# Nanobody variants against a Bacillota single-stranded DNA-binding protein

Target, single-stranded DNA-binding protein from Bacillota (possibly one domain of it): MNKVMLIGRICNDLKKKYIGDSTVVQVSLAVQRRFKNSKNEYDTDFVQCELWGHNADFLEKNFSKGDMVAFEGAIRNNNYEKDGVKHYSNKIVVESVYFTGSTLMKKKQ

Starting nanobody, numbered sequentially along the chain: QVQLVESGGGLVQPGRSLRLSCAASGYDFSWAPLAWYRQAPGKQRELVASIFVDDPPEYADSVKGRFTISRDNGKNTVYLQMNSLKPEDTAVYYCNVAFTNYWGQGTQVTVSS

The predicted pose of the binder on its target:
């Protein structure tokens, strides 16, 4: 079983890329931790997320940088090598996108 | 804990160059937007430049063509190359991780004869 659920803020401009007939959007999601640190402040995690197809289209159309969003998806390996250095990382492949109570619908009014 | 430390500020003559560095520790910020802000005396803090991953950097209009932001994720460090400095660039320069309250202490840049 592989399931991830996230609520956070979109950190980057949402730019669709085309790979054949498919679309993809890359998102860095700022997720605030729920426990205060020793300085009585909330730390933030930055989660790499990836949306494909109609999820990518839906996100780009309905959300912007700085918006709160909820993602449901799965964790995938995302290892790479840059400048001779191996990087071991993960990404979230988003399966579902949800509005939160603080996000306005950007459809017809 | 997260710590941001700026360096490379100083007093320089107009037309000269400086390179600012911001070393981050306590978290790998490779997937976070990193930014430089500046604050002149009596003025509000303003965005100078920001960088996210391989996206084209963003710059304030007043510094376009003169300043270059870059990052080295292996060192968890962001840089600001400041060329053709003007007296108007005199300020305290701050490093920030976007969408957080993580700020450095600032480094003074003074451009004067």
């Amino acid at each position: 079983m592989n399931k991830v659920m996230l609520i956070g803020r979109i950190c980057n401009d949402l730019k669709k890329k085309y790979i054949g007939d498919s679309t993809v959007v890359q998102v860095s999601l700022a997720v605030q931790r729920r426990f205060k640190n020793s300085k009585n402040e909330y730390d933030t995690d930055f989660v790499q997320c990836e949306l494909w197809g109609h999820n990518a289209d839906f996100l780009e159309k309905n959300f912007s940088k700085g918006d709160m969003v909820a993602f449901e998806g799965a964790i995938r390996n995302n290892n790479y090598e840059k400048d001779g250095v191996k990087h071991y990382s993960n990404k979230i492949v988003v399966e579902s996108v949800y509005f939160t109570g603080s996000t306005l619908m950007k459809k017809k009014q | 804990q997260v710590q941001l430390v700026e360096s490379g500020g100083g007093l320089v003559q107009p037309g000269r160059s400086l390179r600012l560095s911001c070393a981050a520790s306590g978290y790998d910020f490779s997937w976070a937007p990193l930014a430089w802000y500046r604050q002149a005396p009596g003025k509000q803090r303003e965005l100078v430049a920001s960088i996210f991953v391989d996206d084209p950097p963003e710059y304030a209009d007043s510094v376009k063509g003169r300043f270059t932001i870059s990052r080295d994720n292996g060192k968890n460090t962001v840089y600001l190359q400041m060329n053709s400095l003007k007296p108007e660039d005199t300020a305290v320069y701050y490093c920030n991780v976007a969408f957080t309250n993580y700020w450095g202490q600032g480094t003074q840049v003074t451009v004067s004869s």

All structures and binding outcomes here are computed predictions, not measurements.

## 1. A32M

With A32M in CDR1, the binder is predicted to bind far less readily. A32 rests against F46, on a target strand, whereas the methionine variant has no reliable docking position. The space beside that ring may be too tight for a longer side chain. The starting design remains the baseline.

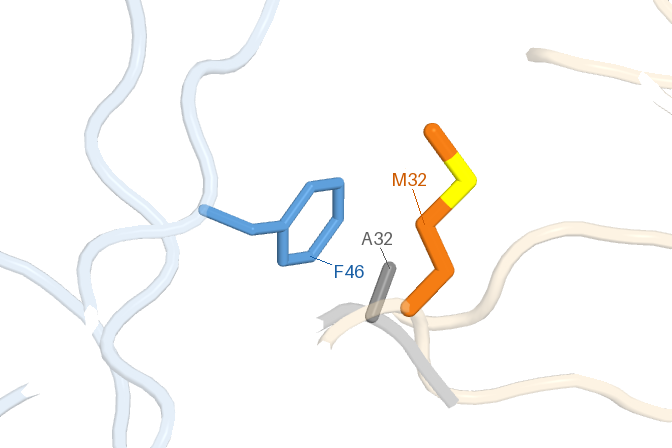
A32M beside target F46, with the old side chain in gray, the new one in orange and target residues in blue. Throughout, dashed lines are the polar contacts of just the one model drawn; a bond that most other predictions lack is treated as absent in the text.

## 2. P33L and E58D

P33L in CDR1 with E58D in CDR2 is a predicted improvement. P33 touches target C11 and F46, while leucine lies against C11 and K65. D58 stays near the like-charged target D13 and adds a salt bridge to K65. Binder F52 also picks up C11, although Y27 loses target D45 and F99 loses target K65.

Better nonpolar packing or the new charge pair could explain the gain, and this variant cannot separate them. Both substitutions enter the baseline.

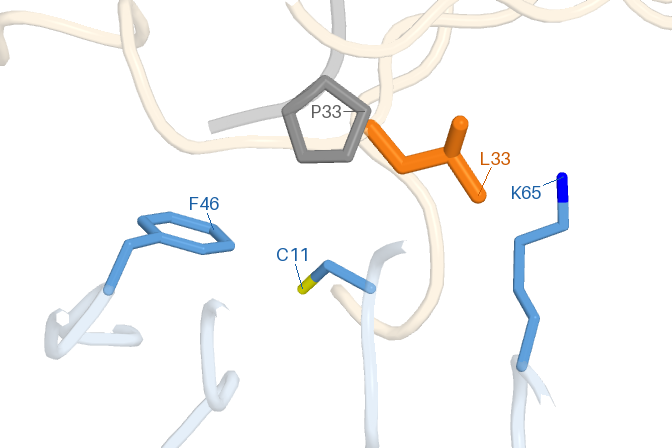
P33L with target C11, F46 and K65.

## 3. D55R

D55R in CDR2 makes a far worse binder in the model. D55 sits close to target D13 and forms a salt bridge with target K15; with arginine, the complex cannot be placed with confidence. Reversing the charge might relieve repulsion from D13, but it also brings a bulky positive group toward K15, which may cost more. D55 stays.

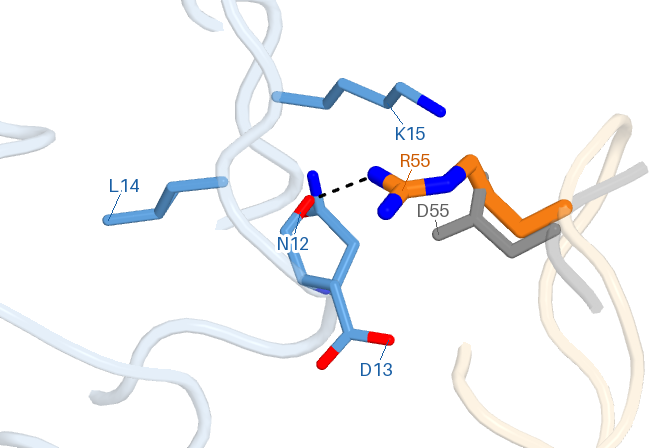
D55R with target N12, D13, L14 and K15.

## 4. F99E and N101Y

With F99E and N101Y applied in CDR3, predicted binding is greatly reduced. In the baseline, F99 lies against target R9, C11 and G66, while N101 only grazes target E41. The variant yields no trustworthy complex. Either the loss of the phenyl ring or the added bulk at 101 could be responsible, and neither substitution is kept.

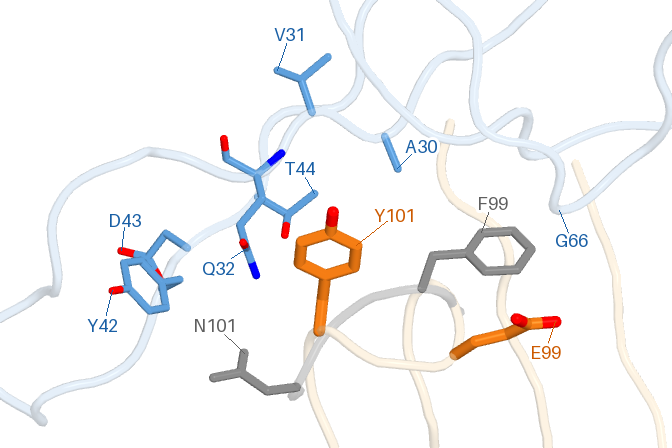
F99E and N101Y laid onto the baseline pose, with target A30, V31, Q32, Y42, D43, T44 and G66.

## 5. F99E

F99E on its own leaves the binder predicted to bind far less readily. Again there is no dependable pose, so this substitution is enough to account for the previous result. Glutamate could in principle pair with target R9, but the patch around target C11 and G66 appears to need a broad nonpolar face instead. F99 stays.

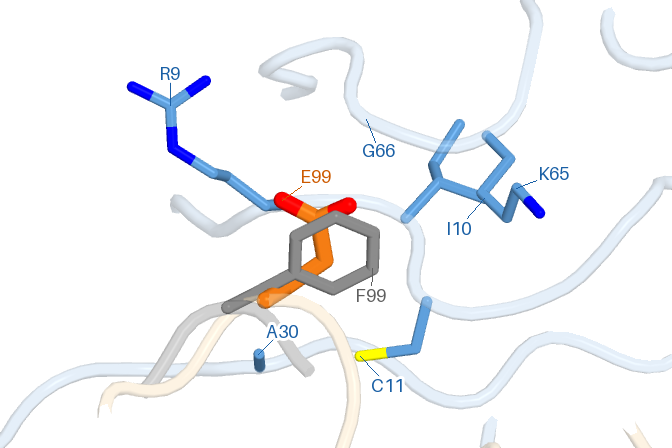
F99E with target R9, I10, C11, A30, K65 and G66.

## 6. T100S

T100S in CDR3 is a predicted improvement. Threonine touches target T44 and F46; serine, a methyl group smaller, touches only T44. Elsewhere, binder Y27 regains target D45, and binder W31 packs against target Q26 and S28. Binder L33 loses target K65, F52 loses target C11, and D55 moves away from target D13.

Removing the methyl may let CDR1 settle more closely onto the target's strands. T100S joins the baseline.

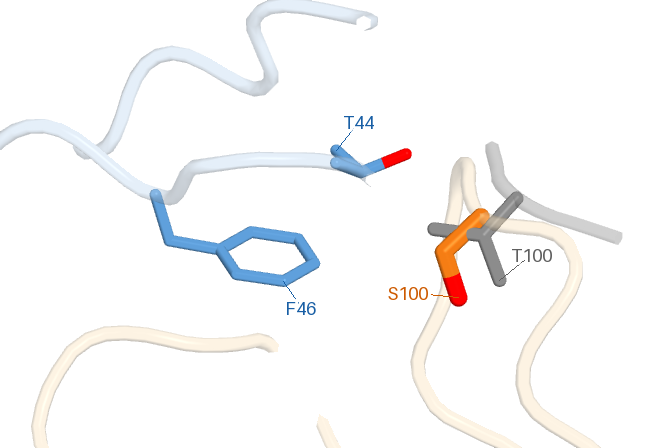
T100S with target T44 and F46.

## 7. Y27H and N101I

Y27H in CDR1 with N101I in CDR3 gives a much poorer binder in the prediction. Y27 packs against target D45 and F46 and hydrogen-bonds to the F46 backbone. Histidine keeps the F46 packing but bonds to the target's T44 backbone instead.

Isoleucine at 101 touches target E41 and cannot make the hydrogen bond that N101 now forms with the target's Y42 backbone. Binder W31 also loses its packing on target Q26 and S28. The cost cannot be assigned to one substitution, and both are dropped.

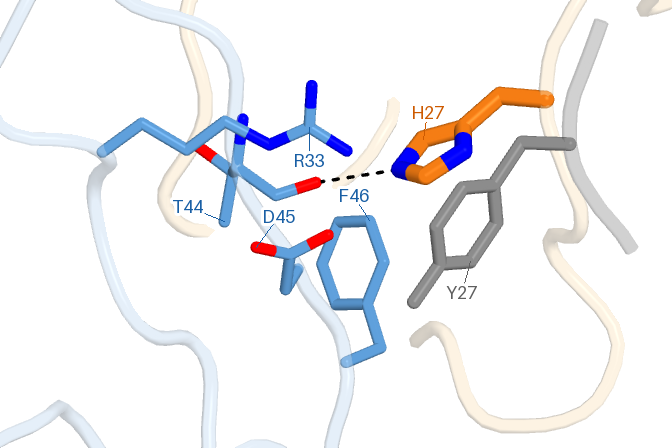
Y27H with target R33, T44, D45 and F46.

## 8. Y102P

With Y102P applied in CDR3, modelled binding falls sharply. Y102 lies against target D43 and F46 and hydrogen-bonds to D43 and the T44 backbone. The proline variant has no convincing bound arrangement. Proline lacks the aromatic ring, the hydroxyl and the backbone NH, so it plausibly removes packing and hydrogen bonding together, and may also distort the loop. Y102 stays.

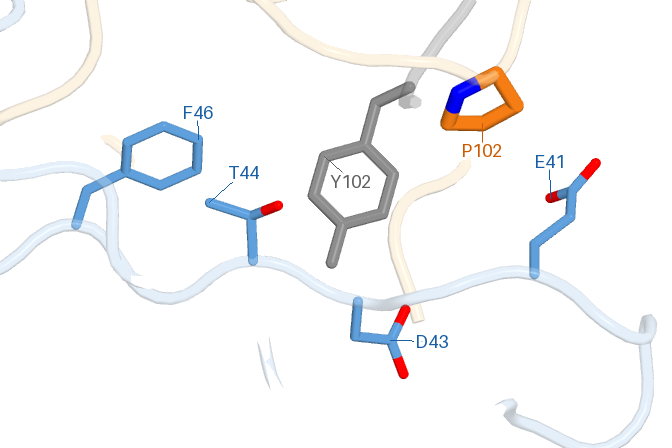
Y102P laid onto the baseline pose, with target E41, D43, T44 and F46.

## 9. Y27L and Y102T

Carrying Y27L and Y102T, the binder is expected to bind far less readily. Both baseline tyrosines touch target F46 and hydrogen-bond to the backbone of its strand. Without them, the model finds no reliable fit. Leucine has no polar tip and threonine has little reach, so either could weaken this part of the interface. Neither is kept.

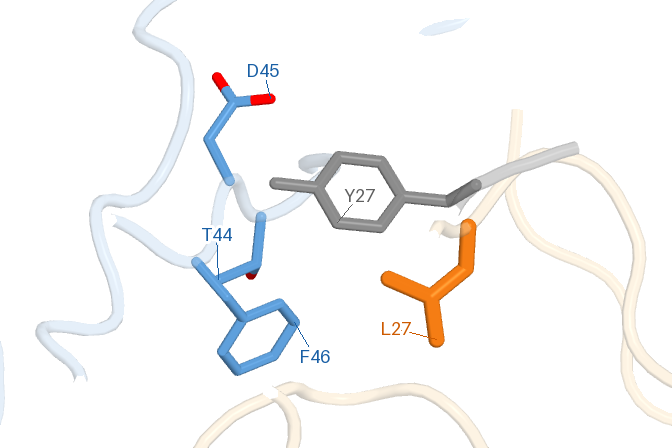
Y27L with target T44, D45 and F46.

## 10. F52I

F52I in CDR2 is a predicted setback. F52 spans target N12 and S28, whereas isoleucine touches C11 and N12. Binder D55 gains a hydrogen bond to the backbone of target D13, but also nears its negative charge. Binder Y27 loses target D45, and binder W31 loses its packing on target Q26 and S28. A flat ring seems to cover this surface better than a branched chain, so F52 stays.

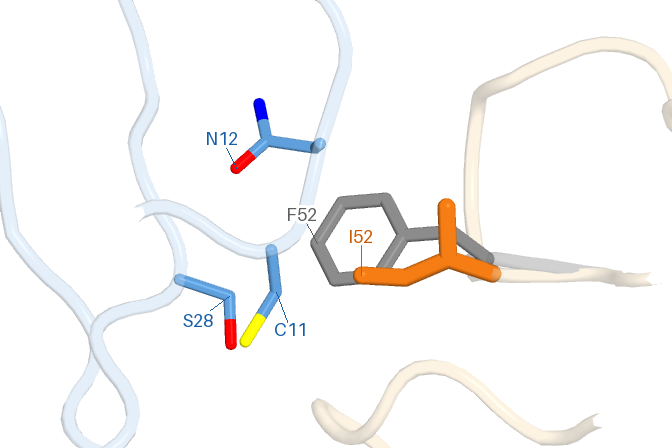
F52I with target C11, N12 and S28.

## 11. N101F

N101F yields a worse binder in the model. Phenylalanine packs against target Y42 but gives up asparagine's hydrogen bond to that residue's backbone. Binder W31 slips off its packing with target Q26 and S28, and binder D55 approaches the like-charged target D13. Together with the variant containing N101I, this suggests that nonpolar contact is a poor substitute for the hydrogen bond. N101 stays.

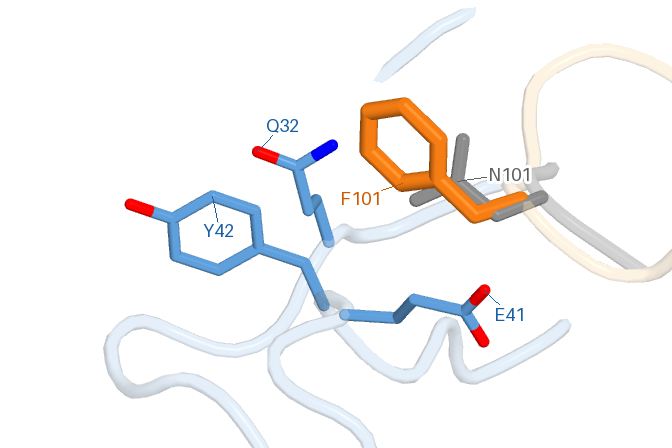
N101F with target Q32, E41 and Y42.

## 12. F29I

With F29I applied in CDR1, binding is predicted to drop steeply. F29 packs against target F46, while isoleucine makes no lasting contact with the target. The binder's nearby Y27 also loses target D45. Isoleucine is still hydrophobic, so the position probably depends on the reach and shape of an aromatic ring. The baseline is unchanged.

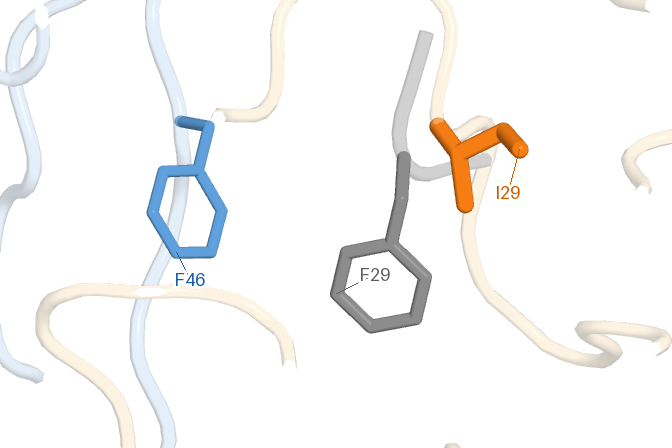
F29I beside target F46.

## 13. D55S and Y102S

With D55S and Y102S, the binder is modelled as binding far less readily, and its placement becomes uncertain. In this baseline, D55 only brushes target N12, D13 and K15, whereas Y102 engages target D43, T44 and F46. That difference, and the earlier variants at 102, make loss of the tyrosine the likelier cause, though neither substitution is tested alone. Both are dropped.

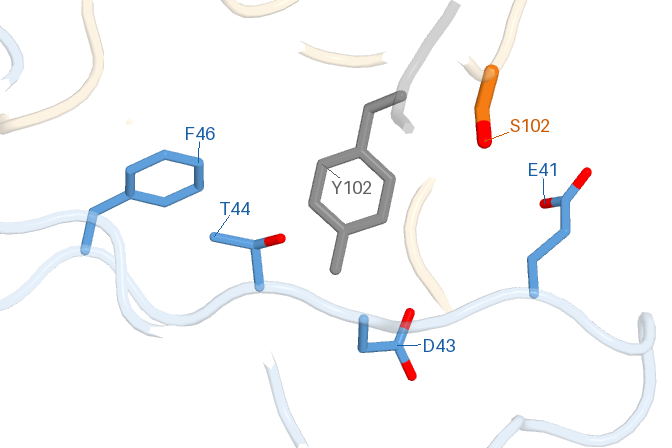
Y102S laid onto the baseline pose, with target E41, D43, T44 and F46.

## 14. W31F and N101K

W31F in CDR1 with N101K is predicted to be a large setback. W31 covers target Q26, S28 and Q48 and hydrogen-bonds to Q48. Phenylalanine retains the bond from its own backbone to S28, but packs only on Q48 and has no ring NH to donate.

Lysine at 101 loses the bond to the target's Y42 backbone and finds no stable partner. Both losses may contribute, and the baseline keeps W31 and N101.

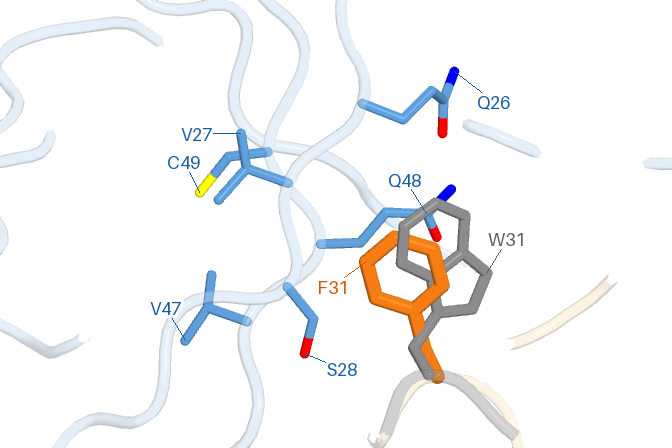
W31F with target Q26, V27, S28, V47, Q48 and C49.

## 15. F52Y and P56F

F52Y with P56F, both in CDR2, gives a predicted neutral change. Tyrosine keeps the ring contacts with target N12 and S28. P56 hardly reaches target K15, and phenylalanine there makes no consistent contact.

Binder D54 gains a backbone hydrogen bond to target K15, and binder D55 bonds to the backbone of target D13 while nearing its charge. Binder W31 loses packing on target Q26 and S28, and binder F99 loses target K65. These shifts may offset one another. Neither substitution is carried forward.

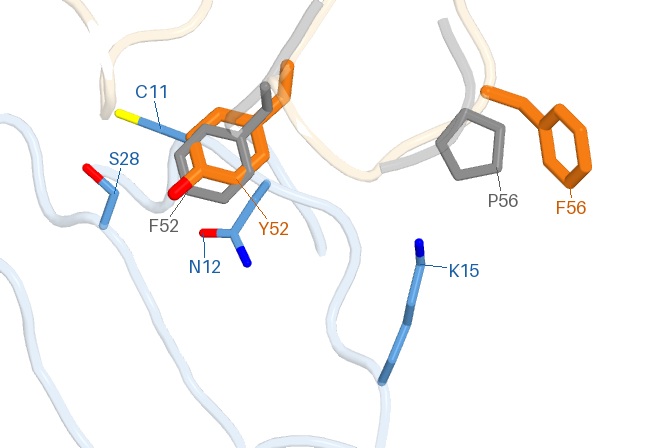
F52Y and P56F with target C11, N12, K15 and S28.

## 16. D58E

With D58E applied, predicted binding is about the same. This restores the starting residue, which now forms the same salt bridge to target K65 as aspartate and is likewise close to target D13. Side-chain length seems to matter little here, which points to P33L as the likelier source of the gain in variant 2. The baseline keeps D58.

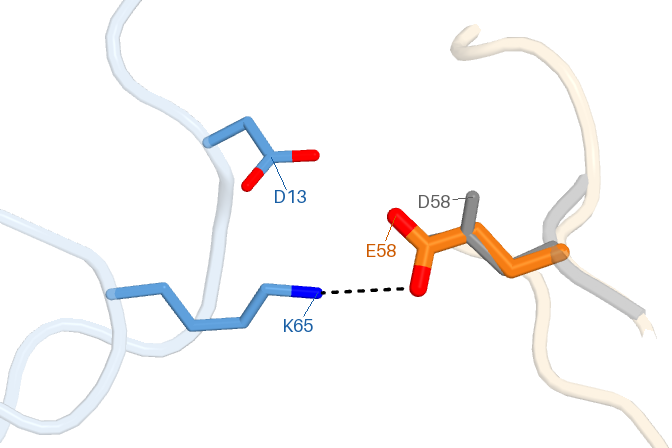
D58E with target D13 and K65.

## 17. Y27L and D58S

With Y27L and D58S, the binder is expected to bind less readily. Leucine still touches target F46 but loses the D45 packing and the bond to the F46 backbone, and binder F29 also comes away from F46. Serine gives up the salt bridge to target K65 without finding a replacement.

Either substitution could carry the cost, and neither is kept. Since this variant still docks, Y27L alone probably does not explain the loss of a reliable pose in variant 9.

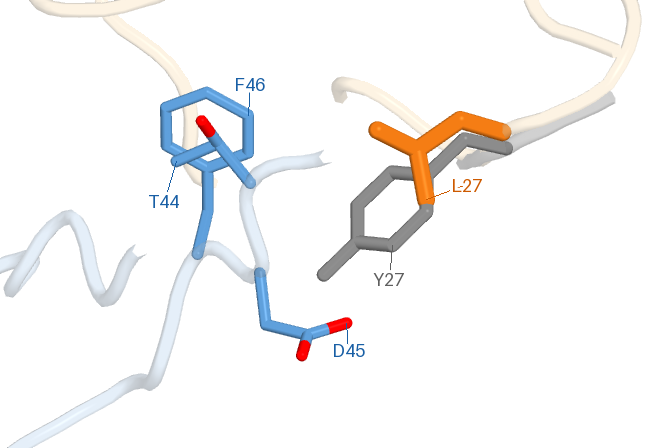
Y27L with target T44, D45 and F46.

## The best design and what the target favors

The best design is variant 6, which carries P33L, E58D and T100S. It is predicted to bind far better than the starting nanobody, with moderate confidence in the modelled interface.

Final sequence: QVQLVESGGGLVQPGRSLRLSCAASGYDFSWALLAWYRQAPGKQRELVASIFVDDPPDYADSVKGRFTISRDNGKNTVYLQMNSLKPEDTAVYYCNVAFSNYWGQGTQVTVSS

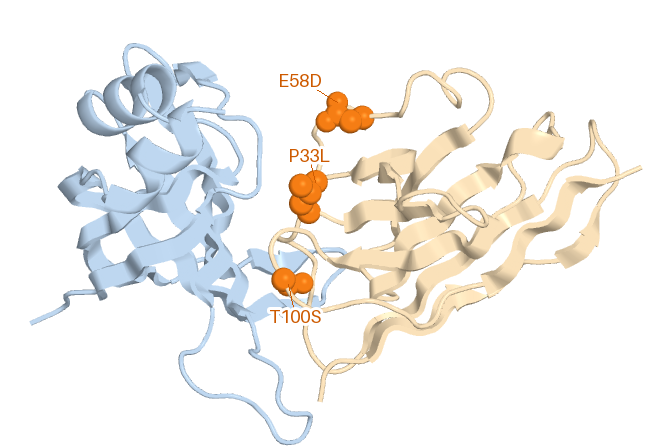
The final complex, with the target in pale blue, the binder in pale orange and the side chains that differ from the start as orange spheres.

The predictions favor a binder that surrounds target F46, using aromatic residues at 27, 29 and 102 alongside V97 and a small A32. The two tyrosines also hydrogen-bond to the backbone of that strand. Next to them, serine is preferred to threonine at binder position 100, and asparagine at 101 supplies a bond to the target's Y42 backbone.

Around target C11, the predictions favor nonpolar cover from binder F99 and probably L33. A ring at binder position 52, either phenylalanine or apparently tyrosine, suits target N12 and S28, while binder W31 spans target Q26, S28 and Q48. Either acidic residue at binder position 58 can pair with target K65.

The changes to avoid, on these predictions, are methionine at 32, glutamate at 99, arginine at 55, nonpolar replacements at 101, and exchanging the interface's aromatic rings for smaller or branched side chains.